Scientist: How does an antibody grip a surface where acidic and basic side chains sit among aromatic rings and exposed backbone? That is the problem at this site on a DUF1971 domain-containing protein from Alphaproteobacteria.

The target sequence is: MLNTFPNNLVRYSETSVFNEDTVPEGLQRNHKTKPGVWAKAVVTRGSIDYILEDTPEDVLRVDAGNFALIEPEVPHHVRVTGEVTFQLEFYRAQNT

The starting antibody Fv is: VH: EVKLEESGGGLVQPGGSMKLSCVASGFDFDYHFMNWVRQSPEKGLEWVAEIQSVDDQNVTYYAESVKGRFTISSDKSKRSVYLQMNNLRAEDTGIYFCSLRLSTDWYWGQGTLVTVSS VL: QAVVTQESALTTSPGETVTLTCRSSTGAIDFDNQPNWVQEKPDHLFTGLIGGTDKRVPGVPARFSGSLIGDKAALTITGAQTDDEAIYFCALLEPDTIVFGGGTKLTVL

In silico complex, binder last:
Amino acid sequence: MLNTFPNNLVRYSETSVFNEDTVPEGLQRNHKTKPGVWAKAVVTRGSIDYILEDTPEDVLRVDAGNFALIEPEVPHHVRVTGEVTFQLEFYRAQNT
Amino acid sequence: EVKLEESGGGLVQPGGSMKLSCVASGFDFDYHFMNWVRQSPEKGLEWVAEIQSVDDQNVTYYAESVKGRFTISSDKSKRSVYLQMNNLRAEDTGIYFCSLRLSTDWYWGQGTLVTVSS
Amino acid sequence: QAVVTQESALTTSPGETVTLTCRSSTGAIDFDNQPNWVQEKPDHLFTGLIGGTDKRVPGVPARFSGSLIGDKAALTITGAQTDDEAIYFCALLEPDTIVFGGGTKLTVL
């Protein structure tokens, strides 16, 4: 999905690092980022499932060393079924 | 321990200029998100400007109320962030705080008073 | 431009649990807003309490916690103490700006 991540994005924030016990329930329910806000769900141990609400049957398993790209305003949720370490990084356009 | 110390406040006439300084220590200054925030009785807390220093590039952001009049800058060799304020108005009166965003943590200085009055 | 709204004042008693809320005019508050909670005590002394929605700043007592409740960010004080009497501000990150709420004056009687 890197081909949809604009080259002019800069990281402006990130969450704390989550594990299977600390992942917020809000990330595991249908939600979306604000207009203009891109995100990466970056996995460093274990895995997460990344699920788009428009195509919930198409589960993307994201393993350690990889990330899910989160496009602005796209309804989605994360599902955690085992041990995991991951973090969200938030990005916006650098346009002045 | 993160420490932020502001200076440079005082009394100034409308239309005048003033430069605030913030000396920062206790974190890696090559990588910082530094802010000026002001407080007044009428408006409460108001974000003024942010400088983001990442990979030797600085990106600056300003509140609409100060765009074109204020300039935020930094000097790594002095571990300092500055706010140059020009064409000051009575509405700019307040206590100006230096604030650091470091990952999820926010740190605050003790503030410096700016009074714009004739 | 977003407007961030907080209760103007709340009263609690020592030992009680009290929850302060923060709402945005532009929509539901989420992790991409990175809600932050700051305490102001007399002589304009500001101390960061919670950042990134739910992370306590190092040294902040465990009775302070942050969360998202419905469309709002929340600061909960579990077992309030008289020292908690203060003004509490919510701050939200937007893509190119930072917005503060008006602050909640918490009285502990």
């Amino acid at each position: 999905m890197l081909n949809t991540f604009p080259n002019n994005l800069v990281r402006y924030s990130e969450t704390s690092v989550f594990n299977e016990d600390t992942v917020p329930e809000g990330l595991q329910r249908n939600h979306k980022t604000k207009p203009g806000v891109w995100a990466k769900a970056v996995v460093t141990r274990g895995s997460i499932d990344y699920i788009l609400e428009d195509t919930p049957e198409d589960v993307l398993r994201v393993d350690a060393g990889n990330f899910a790209l989160i496009e602005p305003e796209v309804p989605h949720h994360v599902r955690v079924t085992g041990e995991v370490t991951f973090q969200l990084e938030f990005y916006r356009a650098q346009n002045t | 321990e993160v420490k932020l110390e502001e200076s440079g406040g005082g009394l100034v006439q409308p239309g005048g200029s003033m430069k605030l300084s913030c000396v920062a220590s206790g974190f890696d200054f090559d990588y910082h998100f530094m802010n000026w925030v002001r407080q007044s009785p009428e408006k409460g807390l108001e974000w003024v400007a942010e400088i983001q220093s990442v990979d030797d590039q600085n990106v600056t952001y300003y509140a609409e109320s100060v765009k074109g009049r204020f300039t935020i800058s930094s000097d790594k060799s002095k571990r300092s962030v500055y706010l140059q304020m020009n064409n000051l108005r009575a509405e700019d009166t307040g206590i100006y705080f230096c604030s650091l965003r470091l990952s999820t943590d926010w740190y605050w200085g003790q503030g410096t008073l700016v009074t714009v009055s004739s | 431009q977003a407007v961030v709204t907080q209760e103007s004042a709340l009263t609690t008693s020592p030992g009680e649990t009290v929850t302060l809320t923060c709402r945005s005019s532009t929509g539901a508050i989420d992790f991409d807003n990175q809600p932050n909670w700051v305490q102001e005590k007399p002589d304009h002394l500001f101390t960061g309490l919670i950042g990134g929605t739910d992370k306590r700043v190092p040294g902040v007592p465990a009775r302070f916690s942050g969360s998202l409740i419905g469309d709002k960010a929340a600061l909960t004080i579990t077992g309030a103490q008289t020292d908690d009497e203060a003004i509490y501000f919510c701050a939200l990150l937007e893509p190119d700006t930072i917005v503060f709420g008006g602050g909640t004056k918490l009285t502990v009687l």

Colleague: Every structure and outcome here is computed, with effects inferred by comparing predicted interfaces and nothing measured. I mark antibody residues HC or LC for the heavy or light chain, and unmarked residues belong to the target. Numbering runs sequentially along each chain, without a standard antibody scheme.

Scientist: True or false: LC Leu93Thr + LC Pro95Ala makes the antibody a weaker binder.

Colleague: True, it is predicted to become weaker, so the starting design remains the current lead. In that design, both positions in CDR-L3 reach the target: LC Leu93 rests against Tyr12, while LC Pro95 lies against Arg92 and hydrogen bonds to it through the backbone. The variant cannot be placed reliably, so its contacts offer no explanation. Less hydrophobic bulk and a looser loop are plausible causes.

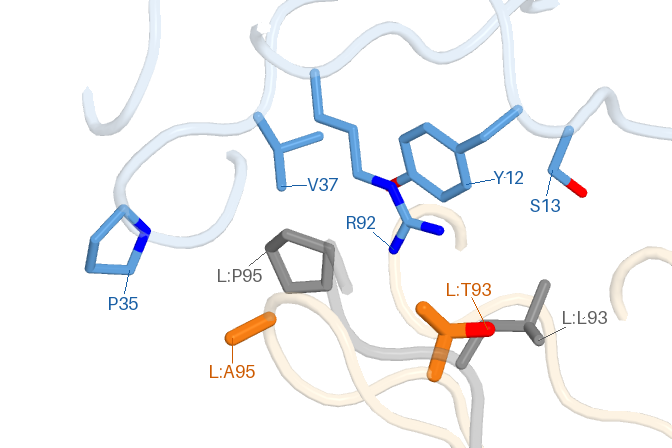
LC Pro95Ala + LC Leu93Thr, with old side chains in gray, new ones in orange, and target residues including Tyr12, Val37 and Arg92 in blue. In every panel, a dashed line is a polar contact in that particular model; only those that persist from model to model count as bonds in the text.

Scientist: Does the HC Tyr31Arg variant lose affinity for the target?

Colleague: No, it gains a great deal of predicted affinity and becomes the current lead. The tyrosine in CDR-H1 only grazes Arg11. The arginine lies along Arg11 and forms salt bridges with Glu14 and Glu89, which presumably outweigh the repulsion between neighboring positive charges. Elsewhere, HC Gln52 gains a hydrogen bond to the Arg11 backbone and HC Ser103 gains one to Glu14, while LC Gln34 loses its bond to Ser13 and LC Leu93 eases off Tyr12.

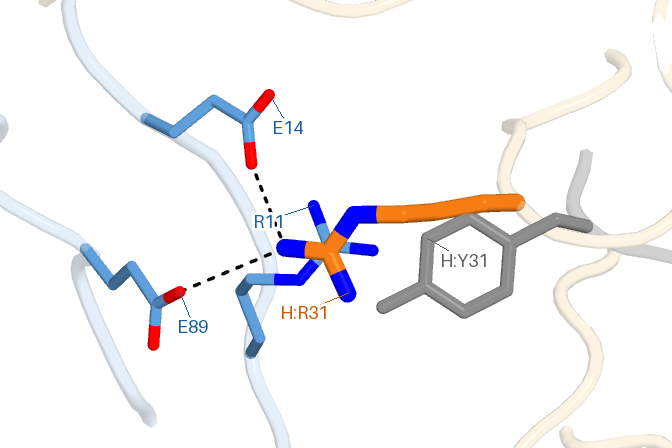
HC Tyr31Arg beside Arg11, Glu14 and Glu89, with the old binder laid onto the new pose.

Scientist: Tell me whether LC Asp32Tyr + LC Asp96Tyr affects binding.

Colleague: It seems to: modelled binding weakens. LC Asp32 in CDR-L1 holds Lys34 through a salt bridge and a hydrogen bond to its backbone. Tyrosine trades these for a hydrogen bond to His31 and packing that includes Thr33 and Leu88. In CDR-L3, LC Tyr96 turns a glancing contact with Arg92 into a closer one and bonds to the Ala93 backbone. However, HC Arg31 loses its bridges to Glu14 and Glu89. The added aromatic surface apparently fails to repay the lost charge pairing, even with LC Asp30 now bridging to Lys34.

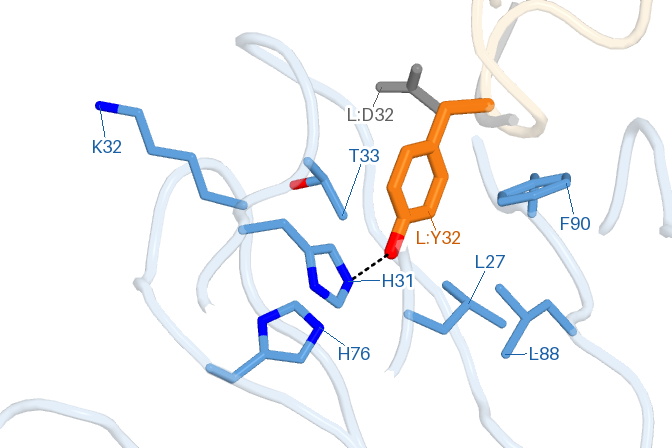
LC Asp32Tyr among His31, Thr33, Leu88 and Phe90.

Scientist: True or false: HC Arg31Glu + HC Phe33Pro + LC Leu93Asn weakens binding.

Colleague: True, and the predicted drop is large. In the current lead, HC Arg31 pairs with the target's glutamates and HC Phe33 covers Arg11 and Tyr12. Neither replacement keeps a stable contact, while LC position 93 only skims Tyr12 and Ser13 before and after. That points toward CDR-H1, although the mutations are not separated here.

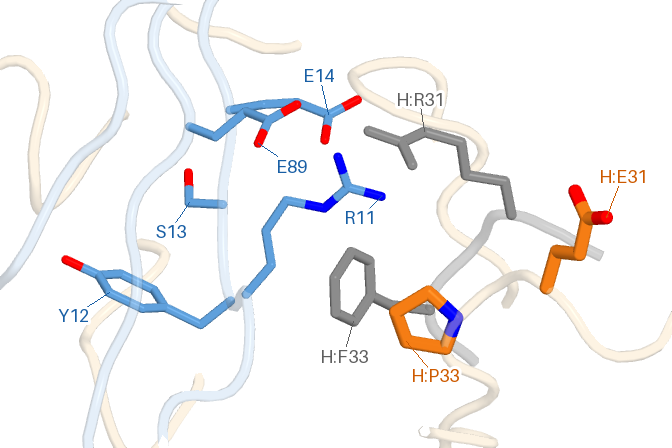
HC Arg31Glu + HC Phe33Pro near Arg11, Tyr12, Glu14 and Glu89.

Scientist: Does the HC Val54Glu + HC Arg101Asp + LC Lys55Glu variant lose affinity?

Colleague: Yes, computed affinity falls sharply. HC Arg101 in CDR-H3 hydrogen bonds to the Tyr12 backbone, and the shorter aspartate, which lacks arginine's donor groups, finds no lasting partner. HC Glu54 in CDR-H2 gives up valine's faint contact with Val10, while LC Glu55 in CDR-L2 sits against Ser16 as lysine does. HC Phe33 and HC Gln52 also lose contacts with Arg11, and HC Arg31 loses Glu89, suggesting a wider loosening of the heavy chain's hold.

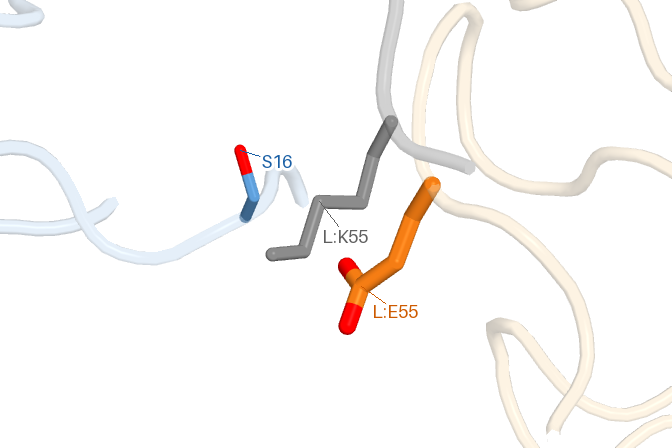
LC Lys55Glu beside Ser16.

Scientist: Tell me whether HC Arg31Gln + LC Asp32Trp changes how the antibody binds.

Colleague: It seems to: predicted binding is far weaker. The mutations remove the charges that pair HC Arg31 with Glu14 and Glu89, and LC Asp32 with Lys34. Neutral glutamine and bulky tryptophan cannot form salt bridges, but the variant's position on the target is too uncertain to confirm that explanation.

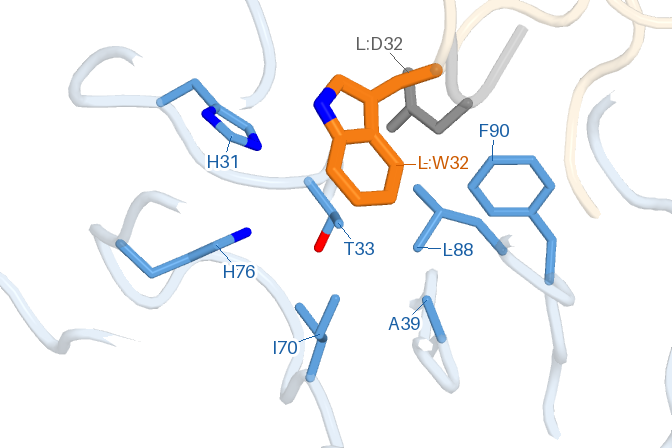
LC Asp32Trp with His31, Thr33, Leu88 and Phe90.

Scientist: True or false: HC Arg31Glu + HC Ser103Arg + LC Asp32Gln makes a weaker binder.

Colleague: True, it is expected to be much weaker, despite plausible new contacts. HC Glu31 bridges to Arg11, and HC Arg103 in CDR-H3 replaces serine's hydrogen bond to Glu14 with a salt bridge. LC Gln32 bonds to the backbones of Lys32 and Lys34. Gone are the salt bridges of HC Arg31 and LC Asp32, along with hydrogen bonds from HC Gln52 to Arg11 and LC Ala28 to Lys34. One charge pair apparently cannot simply stand in for another.

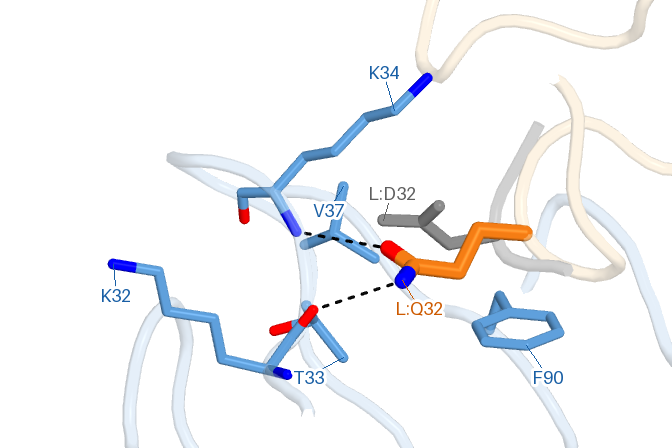
LC Asp32Gln alongside Lys32, Thr33, Lys34 and Phe90.

Scientist: Does the LC Asn33Asp + LC Leu93Ile variant lose affinity?

Colleague: No, it gains predicted affinity and takes over as the current lead. In CDR-L1, LC Asp33 turns asparagine's hydrogen bond with Lys34 into a salt bridge, adding charge with little change in shape. LC Ile93, branched closer to its backbone, settles against Tyr12, which leucine hardly reaches. LC Phe31 also gains contact with Gly26, His31 and Leu88, although LC Ala28 and LC Asp32 lose hydrogen bonds to Lys34. Either mutation, or both, could account for the gain.

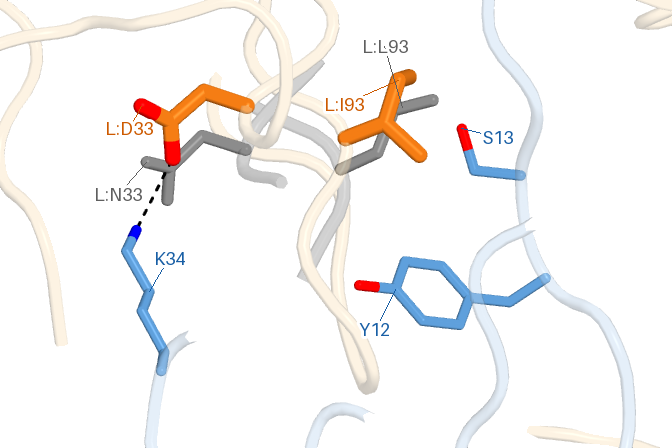
LC Leu93Ile + LC Asn33Asp with Tyr12, Ser13 and Lys34.

Scientist: Tell me whether HC Arg31Asn + LC Asp32Pro + LC Gln34Ala affects binding.

Colleague: It seems to: modelled binding weakens greatly. The short, neutral HC Asn31 merely brushes Arg11 and loses the glutamate bridges. In CDR-L1, LC Pro32 stays against Phe90 but lacks the hydrogen bond that aspartate makes to His31 in the current lead. LC Ala34 gives up glutamine's contact with Thr15 and scarcely reaches Ser13. Both chains lose contacts, so no single mutation can take the blame.

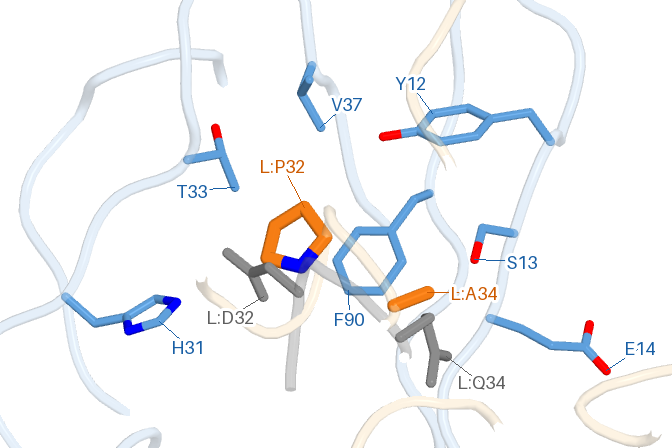
LC Asp32Pro + LC Gln34Ala near Ser13, His31, Thr33 and Phe90.

Scientist: True or false: HC Ser103Gly weakens binding.

Colleague: False; predicted binding barely shifts, and the current lead keeps its serine. Glycine removes the hydroxyl and the hydrogen bond to Glu14, leaving only a marginal contact. That bond seems to contribute little, perhaps because water can satisfy the same groups.

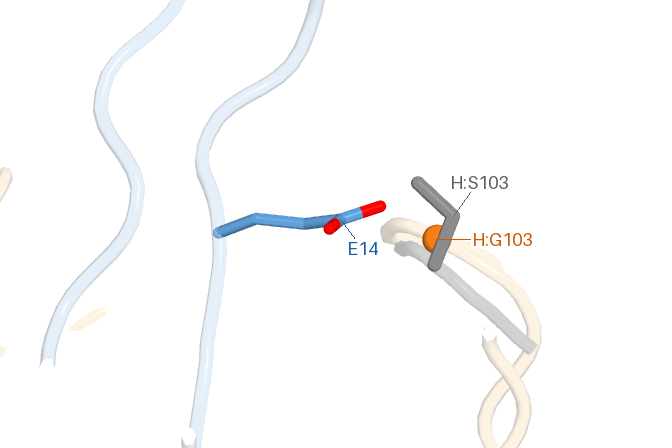
HC Ser103Gly beside Glu14.

Scientist: Does the HC Phe33Val variant lose affinity?

Colleague: Yes, the predicted loss is large. The phenylalanine ring spans Arg11 and Tyr12, whereas valine makes no persistent contact. HC Arg31 also loses its bridge to Glu89, and HC Arg101 comes close to the similarly charged Arg92. As a lone mutation, this ties the loss to HC position 33. Being hydrophobic is apparently insufficient there without the ring's reach and flat face.

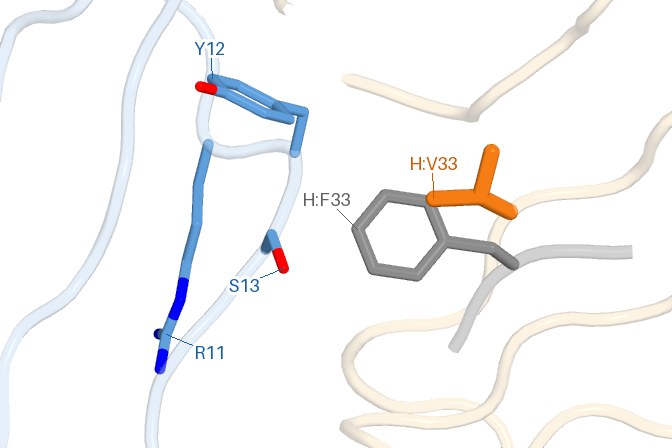
HC Phe33Val with Arg11, Tyr12 and Ser13.

Scientist: Tell me whether HC Arg31Glu alone affects binding.

Colleague: It seems to: computed binding weakens. Glutamate might look like a natural partner for Arg11, but here it holds nothing steadily, and arginine's packing and salt bridges disappear. With Glu14 and Glu89 close by, this patch probably prefers a long, positive side chain despite having an arginine of its own.

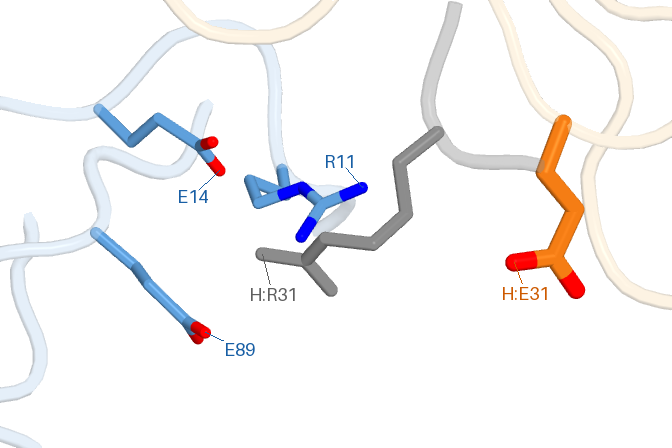
HC Arg31Glu near Arg11, Glu14 and Glu89.

Scientist: True or false: HC Arg31Tyr + LC Phe31Pro + LC Gly52Ser makes a weaker binder.

Colleague: True, by a wide margin in the prediction. Restoring HC Tyr31 removes the glutamate bridges and leaves only a light touch on Arg11. LC Pro31 retains Pro24 and Leu27 but loses phenylalanine's contacts with Gly26, His31 and Leu88. In CDR-L2, where glycine just skims Ser16, LC Ser52 adds a hydrogen bond to the Glu14 backbone, apparently too little to compensate.

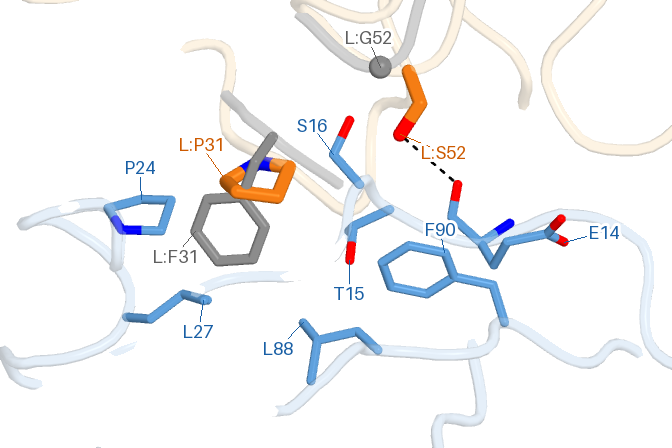
LC Phe31Pro + LC Gly52Ser among Glu14, Ser16, Pro24, Leu27 and Leu88.

Scientist: Does the HC Thr104Val + LC Gly52Arg + LC Glu94Asp variant lose affinity?

Colleague: Yes, expected affinity drops steeply. In the current lead, HC Thr104 in CDR-H3 rests on Thr15, LC Gly52 lies near Ser16, and LC Glu94 in CDR-L3 bridges to Lys34. Arginine could crowd the space that glycine leaves, and aspartate has less reach than glutamate. No dependable arrangement of the complex emerges, however, so the cause stays open.

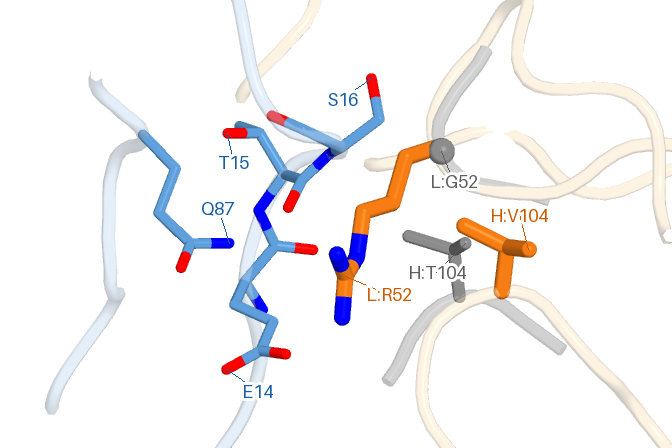
LC Gly52Arg + HC Thr104Val near Glu14, Thr15, Ser16 and Gln87, with the variant laid onto the earlier design's pose.

Scientist: Tell me whether LC Phe31Ile + LC Lys55Ser + LC Glu94Leu affects binding.

Colleague: It seems to: predicted binding improves, making this the current lead. LC Ile31 keeps Leu88 but exchanges phenylalanine's other partners for Thr15 and Phe18. LC Ser55, like the lysine, only grazes Ser16. LC Leu94 gives up the bridge to Lys34 and lightly touches Tyr12. Meanwhile, LC Ala28 regains its backbone hydrogen bond to Lys34, LC Asp32 meets Thr33, and HC Val54 closes onto Val10. The interface may be seating itself better, but the mutations' individual shares are unknown.

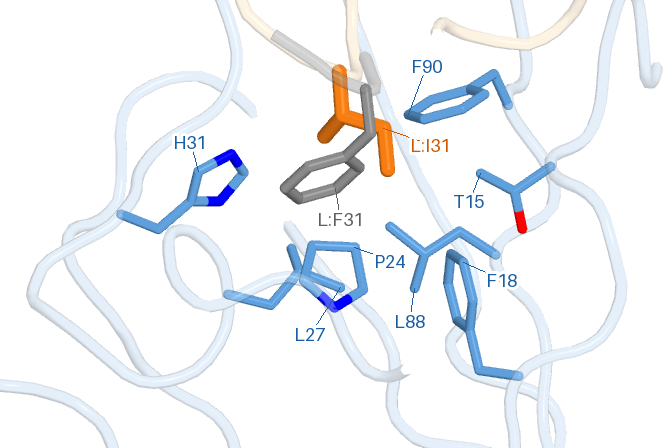
LC Phe31Ile among Thr15, Phe18, Pro24, Leu27 and Leu88.

Scientist: Which design comes out best overall?

Colleague: That last variant, which is predicted to bind far better than the start and has a confidently modelled interface. It carries HC Tyr31Arg + LC Phe31Ile + LC Asn33Asp + LC Lys55Ser + LC Leu93Ile + LC Glu94Leu.

Its sequence is: VH: EVKLEESGGGLVQPGGSMKLSCVASGFDFDRHFMNWVRQSPEKGLEWVAEIQSVDDQNVTYYAESVKGRFTISSDKSKRSVYLQMNNLRAEDTGIYFCSLRLSTDWYWGQGTLVTVSS VL: QAVVTQESALTTSPGETVTLTCRSSTGAIDIDDQPNWVQEKPDHLFTGLIGGTDSRVPGVPARFSGSLIGDKAALTITGAQTDDEAIYFCALILPDTIVFGGGTKLTVL

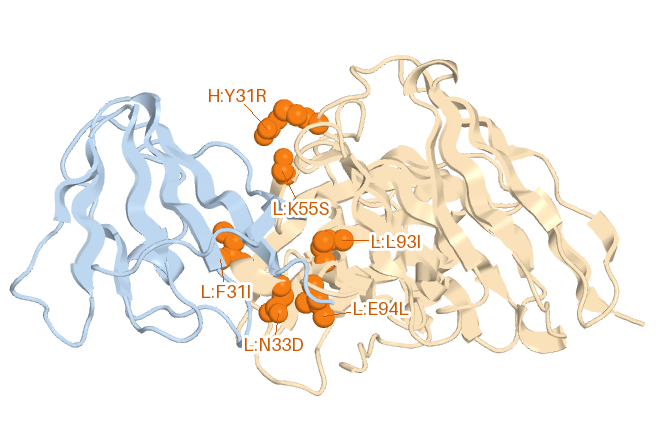
The whole final complex, with the target in pale blue, the binder in pale orange, and side chains that differ from the start as orange spheres.

Scientist: What does this target want from a binder?

Colleague: The predictions most clearly favor arginine at HC position 31 and phenylalanine at HC position 33, against the strand bearing Arg11 and Tyr12. Single mutations support both. The arginine's bridges to Glu14 and Glu89 appear in earlier leads but are not evident in the final complex, where it still lies along Arg11, so its length may matter as well as its charge. HC Gln52 and HC Arg101 hydrogen bond to that strand's backbone, and HC Glu50 and HC Tyr61 engage Arg92, though none is tested alone. The hydroxyl of HC Ser103 looks dispensable.

On the light chain, where the evidence comes from combined mutations, the predictions favor aspartates at positions 32 and 33 facing Lys34. They also favor branched hydrophobic side chains, with LC Ile31 against Phe18 and Leu88, and LC Ile93 joining LC Pro95 on Tyr12. They argue against shrinking HC Phe33 or making HC position 31 acidic and, less directly, against neutralizing HC Arg31 or trading the charge of LC Asp32 for aromatic bulk.